# Designing a minibinder against a bacterial protein-tyrosine-phosphatase

A tryptophan in a loop is the landmark of this site on the target, a bacterial protein-tyrosine-phosphatase. All structures and outcomes here come from computer models of the complex, and none is measured.

Target sequence: MKVLFVCLGNICRSPTAEGIFRRALEQAGMANDVAIDSCGVGNWHIGKAPDARAQQAAQRRGIDLSGLRARQLSEQDFAEFDYVLGMDEDNLRAMRDLKPANSQAHVGLLLDFAGTPGGEVPDPYFGGDEGFENVLDMIEAASEGLIRHLQREL

Starting binder, 89 residues: SLNSPEDKKVLNLLIGIGYLLGIDAEEVQEIWDESKDNAEAAARLVERARELFKGQSHPEILKRKLRKVAKATKNKAILKAISEILGFL

Predicted structure:
Amino acid sequence: MKVLFVCLGNICRSPTAEGIFRRALEQAGMANDVAIDSCGVGNWHIGKAPDARAQQAAQRRGIDLSGLRARQLSEQDFAEFDYVLGMDEDNLRAMRDLKPANSQAHVGLLLDFAGTPGGEVPDPYFGGDEGFENVLDMIEAASEGLIRHLQREL
Amino acid sequence: SLNSPEDKKVLNLLIGIGYLLGIDAEEVQEIWDESKDNAEAAARLVERARELFKGQSHPEILKRKLRKVAKATKNKAILKAISEILGFL
């Protein structure tokens, strides 16, 4: 079972989701059953570590993102991953446009698993009053739902 | 010296604009620290973005996000910067 998290630049929302979900898998005893990764729709941050503010917010919850590096979403990801989960509708559109017709990957929004179908994880850079902590809260809630979903699928 | 609450809002918007254009927050902060006012900081960010522009993937996503920022602010320096960036994406 393989799960891929996708955002725009792979330096904030999707590496945070990877870190949070890795801990959730470990706590559920599923770390050897589910592999995870993250990537970005865009190409302008490739090779960069996560944003320092995202790293600080994750570190306050005991999650170390410092070793993660941004990469771009590719067609191969839809052959490799069983779940490809975006943060917002722009991500979802890009994923659907890139997905090969013969791929069996589940393509959808991460927050569908939080009980808020169609919900988005906002970009914390300038999405109003939302902060990096709000992004973590949303991702933690979705991770709980995704764990329950995957437990039924294993 | 640009430390008012309004100045901090402008800095945050410039950091977000830089993020969309592949300019990290540290570089935006350096531009800010070296600038005499908001207009100079914004103009220098645009010049840096123009130097880096080499056909960004997904320009329509970037344009949509920049237009949302433009609708959410009355700051003239930010509005001018966005207009210039939209002109070369």

At the start, the binder's helix 1 sets Tyr19 against target Ile11, His45 and Tyr125. Binder Ser57, in a loop, hydrogen bonds to target Asn43. Helix 4 places Leu62 on that tryptophan, target Trp44, while its Arg64 and Lys65 form salt bridges with target Asp90. Each candidate is made from, and compared with, the best design so far, called the template.

## In and around the tryptophan site

Q: What does L13N+S57F+L62Y do?

A: It gives a poorer predicted binder. Phenylalanine lacks the hydroxyl that Ser57 offers target Asn43, and tyrosine adds bulk beside target Trp44, while Leu13 only grazes target Phe126. The candidate cannot be placed reliably, so its new contacts are unknown.

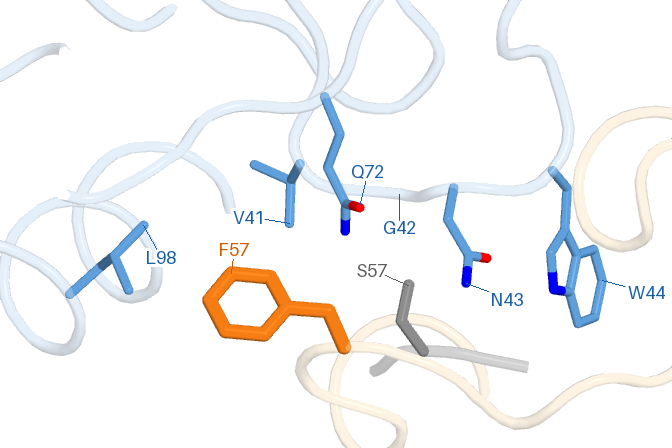
S57F near target Asn43 and Trp44, with the old side chain gray, the new one orange and target residues blue. Each close-up shows one of several predicted models, with close polar atoms joined by dashes; some don't hold up in repeat predictions, and the text doesn't count them.

Q: What about N38Y, in helix 3?

A: It is predicted to be harmless, and the template stays. Neither side chain keeps contact with the target, although binder Lys65 gains a salt bridge to target Asp88.

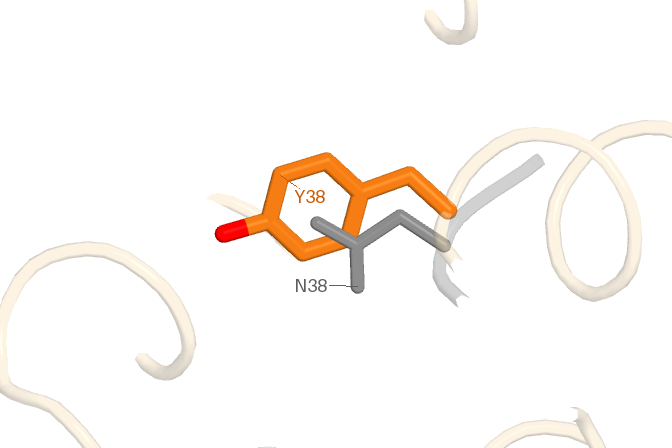
N38Y, with no target residue close enough to draw.

Q: How does L21M+S57D+L62R fare?

A: It comes out far ahead in the prediction and becomes the template. Asp57 keeps a hydrogen bond to the backbone of target Asn43 and adds one to Gln72. Arg62 lies against target Trp44, as leucine does, and position 21 still only brushes that ring. Binder Tyr19 also gains target Leu8 and Phe126. This candidate alone cannot apportion the credit.

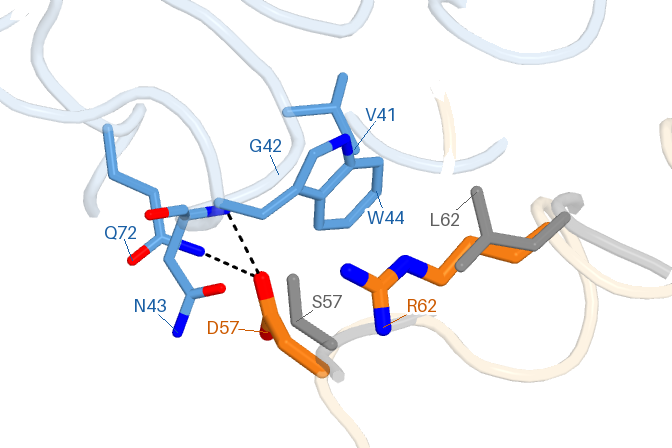
S57D+L62R beside target Asn43, Trp44 and Gln72.

Q: What follows from Y19I+M21W+G22Q?

A: The candidate ranks far worse. Ile19 retains its backbone hydrogen bonds and target Tyr125 but loses the ring's packing against target Leu8, Ile11, His45 and Phe126. Gln22 trades glycine's backbone bond to target Lys48 for contact with Trp44, which binder Trp21 hardly reaches. Either loss could matter.

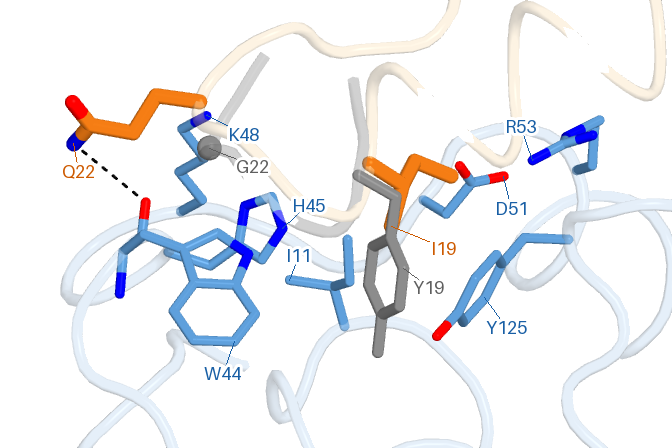
Y19I+G22Q among target Ile11, Trp44, His45, Lys48 and Tyr125.

Q: What does R62Y do alone?

A: It is computed to be strongly unfavorable. Tyr62 still meets target Trp44 and adds Leu8, but binder Tyr19 loses target Leu8, Phe126 and its backbone bond to Trp44. Binder Lys65 also ends up near the like charge of target Arg13. The rigid ring may win its contacts at its neighbors' expense.

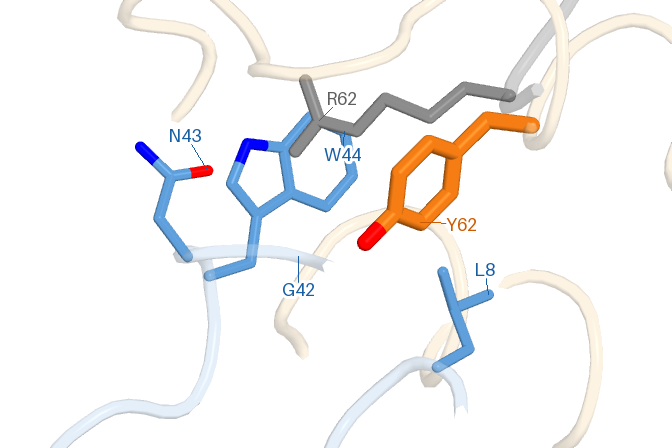
R62Y beside target Leu8 and Trp44.

## Helix 2, the binder loops and helix 4

Q: How does A25P, in helix 2, turn out?

A: It is predicted to be helpful and joins the template. Like alanine, proline only skims target Asp51 and Arg53, and now Tyr125 too. Binder Tyr19 gains contact with target Asp123, binder Gly55 with Asn43 and binder Gln56 with Trp44. Proline restricts the backbone, which may help seat these other residues.

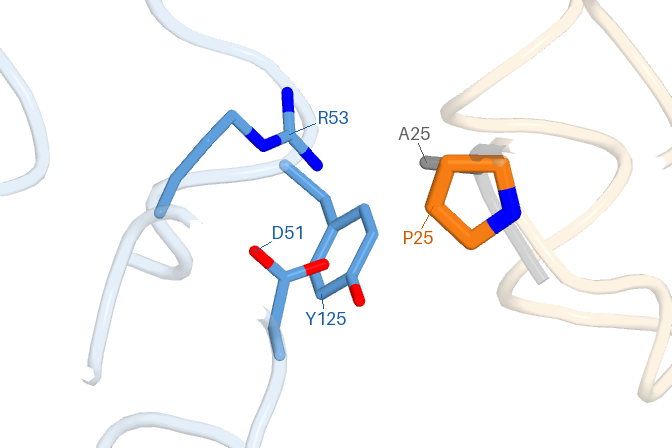
A25P near target Asp51, Arg53 and Tyr125.

Q: What comes of A39E+D57S+R62L?

A: This is a far poorer predicted binder. Ser57 loses aspartate's hydrogen bonds to target Asn43 and Gln72. Leu62 still rests on target Trp44, and position 39 has no lasting contact either way. The visible damage is in the loop, though its cause could lie elsewhere.

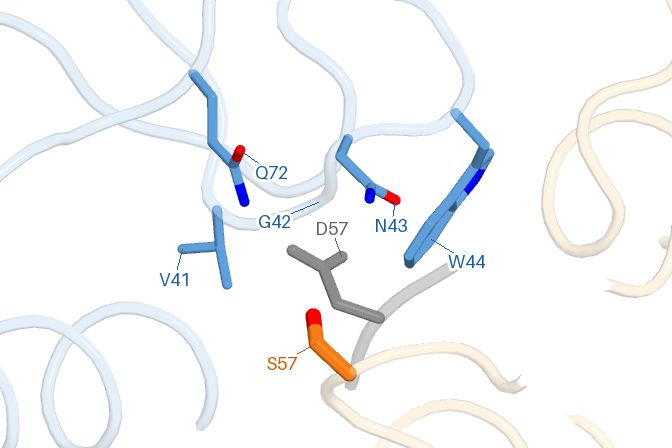
D57S near target Asn43 and Gln72.

Q: And D24M+D57P+K65I?

A: It ranks about the same and is not kept. Pro57 touches target Asn43 without hydrogen bonding. The salt bridges from Asp24 to target Lys48 and from Lys65 to target Asp88 and Asp90 disappear. Instead, Met24 lies against target Ile11 and Lys48, and Ile65 against target Phe126. Nonpolar packing may offset the polar losses.

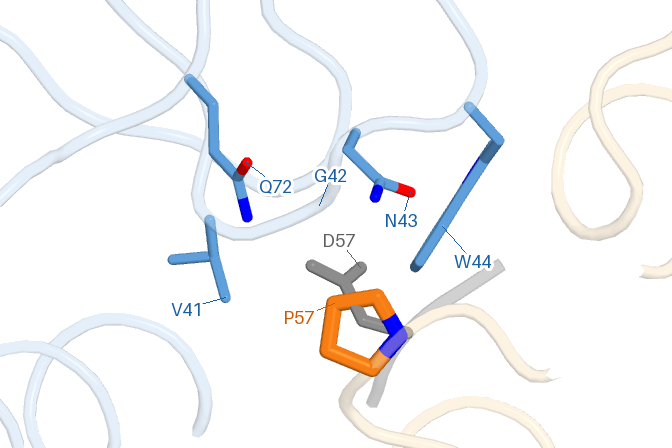
D57P near target Gly42, Asn43 and Gln72.

Q: What does R62M do alone?

A: It falls far behind in the prediction. Methionine still contacts target Trp44, and the only evident loss is the backbone bond from binder Asp57 to target Asn43. Arginine's flat, charged tip may suit the tryptophan ring or steady the nearby loop, but the contacts do not explain so large a drop.

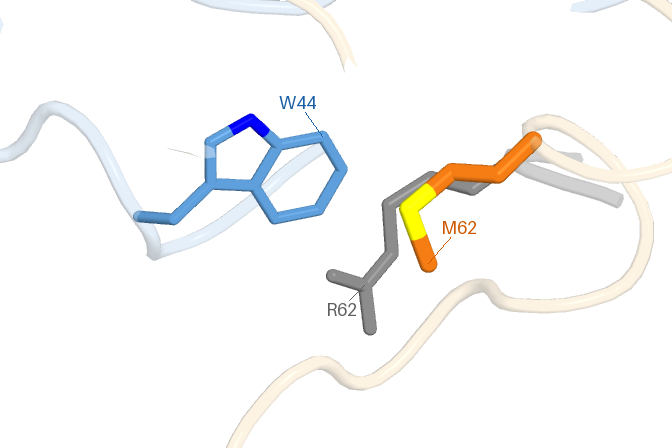
R62M beside target Trp44.

## The pocket around helix 1

Q: What is the effect of Y19P+D57Q+I61V?

A: It is predicted to be very harmful, and no dependable binding arrangement emerges. Proline removes Tyr19's ring and its hydrogen bond to target Asp123, and may distort helix 1. The other mutations alter residues that meet target Asn43 and Asp90, so the blame may be shared.

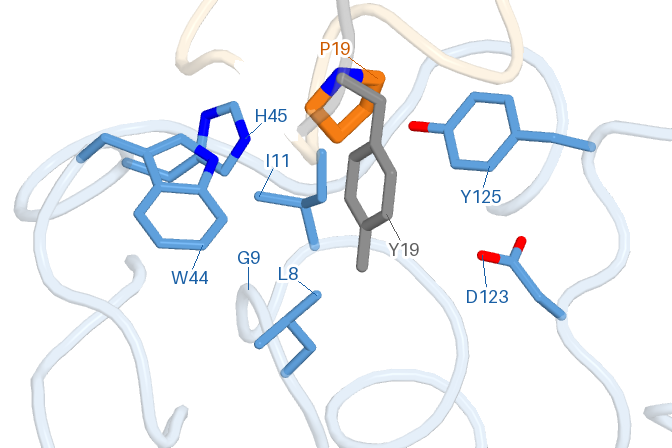
Y19P among target Leu8, Ile11, His45, Asp123 and Tyr125.

Q: How does Y19H+Q56I+D57L compare?

A: It ranks far worse, and its position on the target is uncertain. Histidine is shorter and more polar than tyrosine and may fill the pocket poorly. Ile56 replaces a partner of target Trp44, and Leu57 cannot reproduce aspartate's side-chain hydrogen bonds.

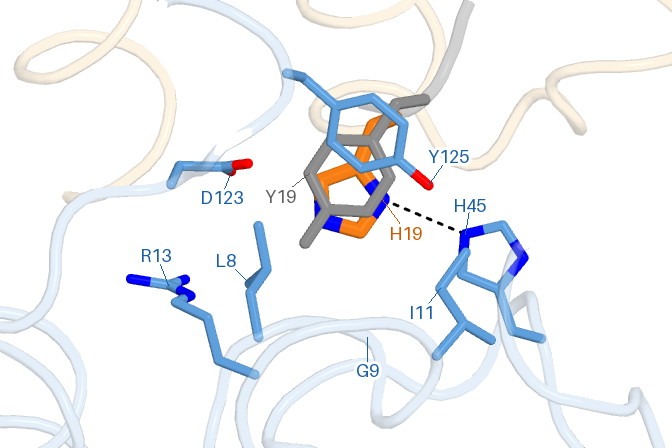
Y19H among target Ile11, His45, Asp123 and Tyr125.

Q: What happens with N12F+Y19D+G22S?

A: The result is a much poorer predicted binder, with no trustworthy placement. Asn12 has little contact to lose. In the template's arrangement, Asp19 would bring a negative charge toward target Asp123, and Ser22 could disturb the backbone bond to target Lys48. Both explanations are inferences.

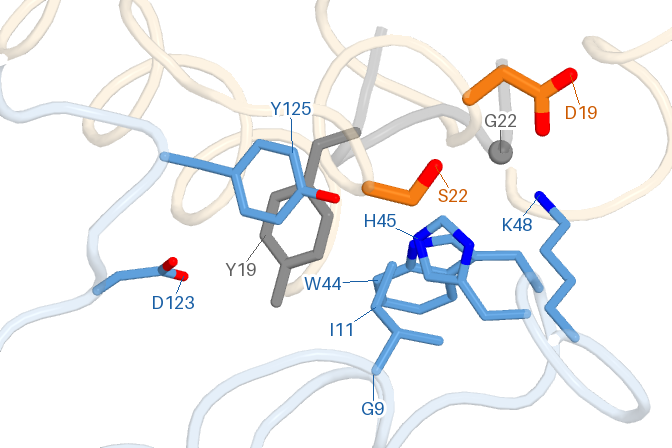
Y19D+G22S, laid onto the template's pose, near target His45, Lys48 and Asp123.

Q: Where does I15T+Y19F+K65R land?

A: It comes out about level in the prediction, leaving the template unchanged. Phe19 preserves most of the ring's packing and the backbone bonds to target Trp44 and His45, but loses Asp123. Arg65 gains a salt bridge to that aspartate while approaching the positive target Arg13, and Thr15 loosens contact with target Tyr125. The tyrosine hydroxyl seems dispensable here, though Arg65 may be compensating.

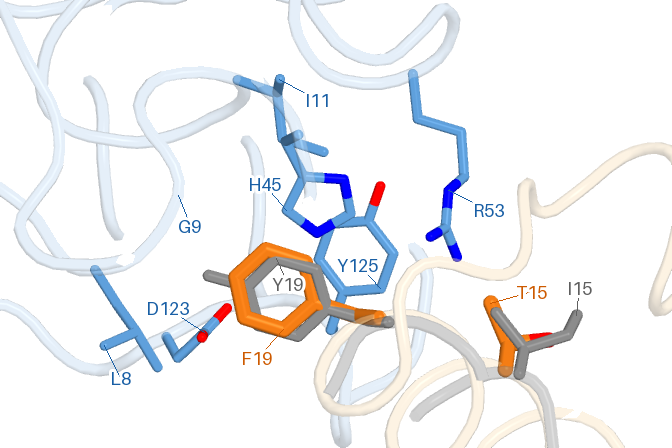
I15T+Y19F near target Ile11, Arg53, Asp123 and Tyr125.

## The loops and the rim of the site

Q: What does G22D do alone?

A: It is computed to be highly unfavorable. Asp22 leans on target Trp44 and gives up the backbone bond to target Lys48. Binder Tyr19 loses its backbone bond to target His45 and its packing against Asp123. Glycine probably permits a turn, or a close approach, that a side chain obstructs.

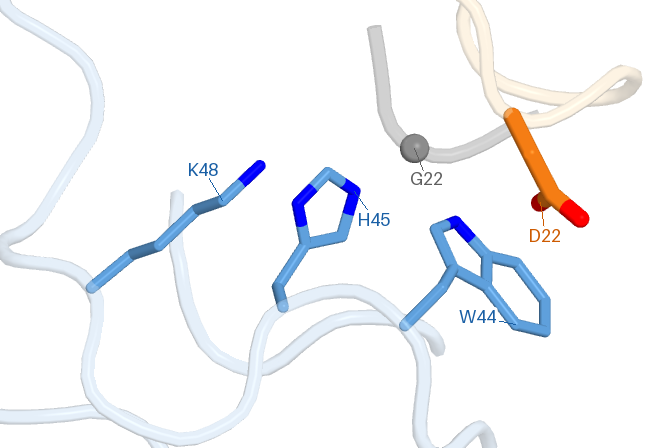
G22D beside target Trp44, His45 and Lys48.

Q: And D57S by itself?

A: It is predicted to be harmless but is not adopted. Serine loses target Gln72 yet maintains hydrogen bonds to Asn43. This points to position 62 as the likelier cause of both the drop with A39E+D57S+R62L and the gain with L21M+S57D+L62R.

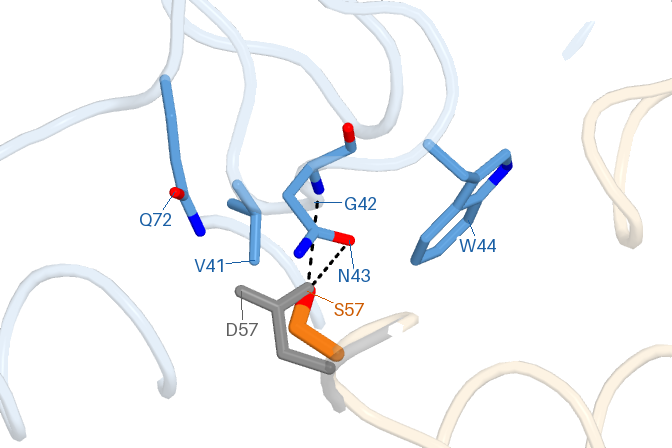
D57S beside target Gly42, Asn43 and Gln72.

Q: How does Y19W+Q56E+D57F fare?

A: It comes out far behind in the prediction. Trp19 keeps much of the pocket but loses target Asp123, and Glu56 stays on target Trp44. Phe57 leaves target Asn43 and Gln72 for Leu98, while binder Lys65 exchanges its salt bridges with target Asp88 and Asp90 for one with Asp123. The interface appears to shift, with no single mutation clearly responsible.

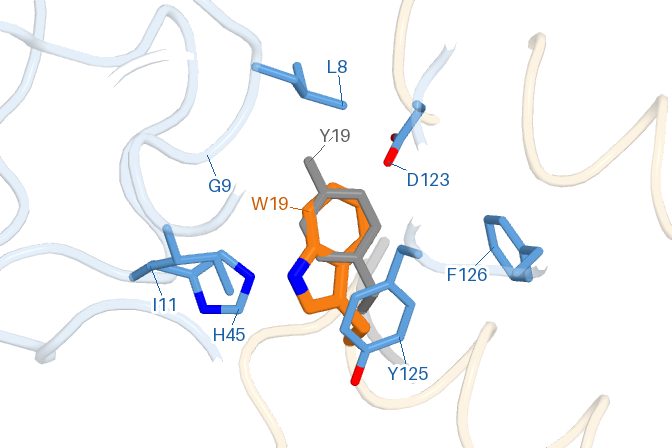
Y19W among target Leu8, His45, Asp123 and Tyr125.

Q: What does D24S change?

A: The candidate ranks about the same, so the template stands. Serine gives up the salt bridge to target Lys48 and scarcely reaches it, suggesting that this charge pair contributes little.

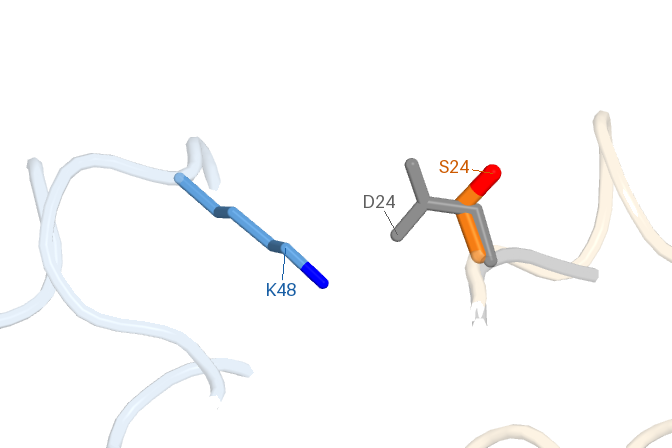
D24S beside target Lys48.

Q: What comes of S1Q+L2R+N38Y?

A: It is a better predicted binder and becomes the template. None of these positions holds a steady target contact before or after, so contacts do not explain the gain. N38Y alone is neutral in the starting design, which hints at a role for the N-terminal pair or the combination.

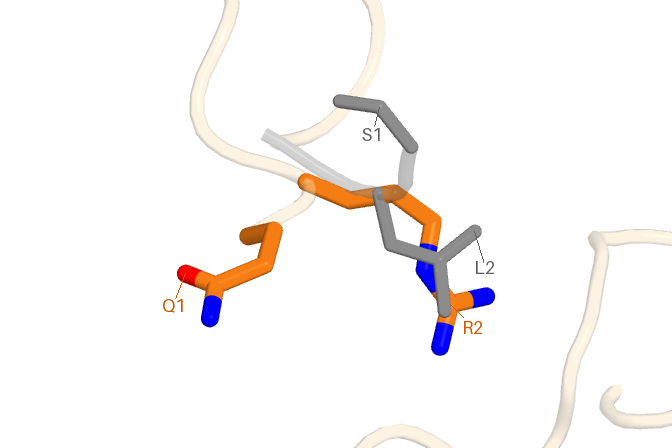
S1Q+L2R, with the old binder laid onto the new pose and no target residue close enough to draw.

## The whole interface

The best design carries S1Q+L2R+L21M+A25P+N38Y+S57D+L62R. It is a far better predicted binder than the start, and its interface is modelled with confidence.

Final sequence: QRNSPEDKKVLNLLIGIGYLMGIDPEEVQEIWDESKDYAEAAARLVERARELFKGQDHPEIRKRKLRKVAKATKNKAILKAISEILGFL

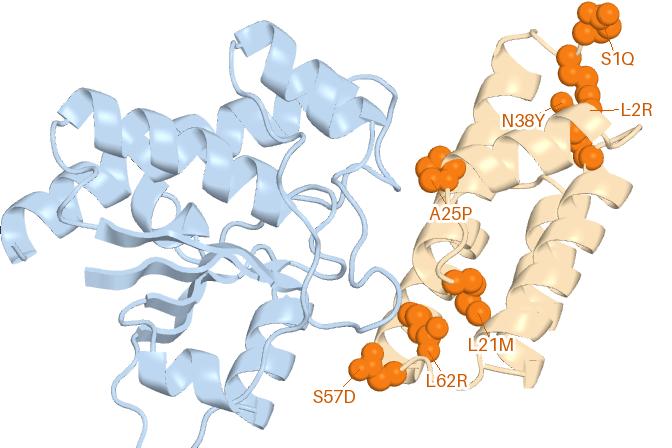
The final complex, with the target pale blue, the binder pale orange and side chains that differ from the start as orange spheres.

The predictions favor arginine at binder position 62, against target Trp44, and glycine at 22, with its backbone bonded to target Lys48. Single mutations support both. They also appear to favor tyrosine, or perhaps phenylalanine, at 19, among target Leu8, Ile11, His45 and Tyr125, although that evidence comes from combined mutations. Proline at 25 helps with little direct contact.

At binder position 57, aspartate or serine suits target Asn43, and proline is tolerated in one combination. The salt bridges from binder positions 24 and 65 look negotiable. The predictions disfavor tyrosine, methionine and probably leucine at 62, aspartate and possibly any side chain at 22, and, less certainly, larger residues at 57 or anything at 19 that departs from the shape of tyrosine's ring.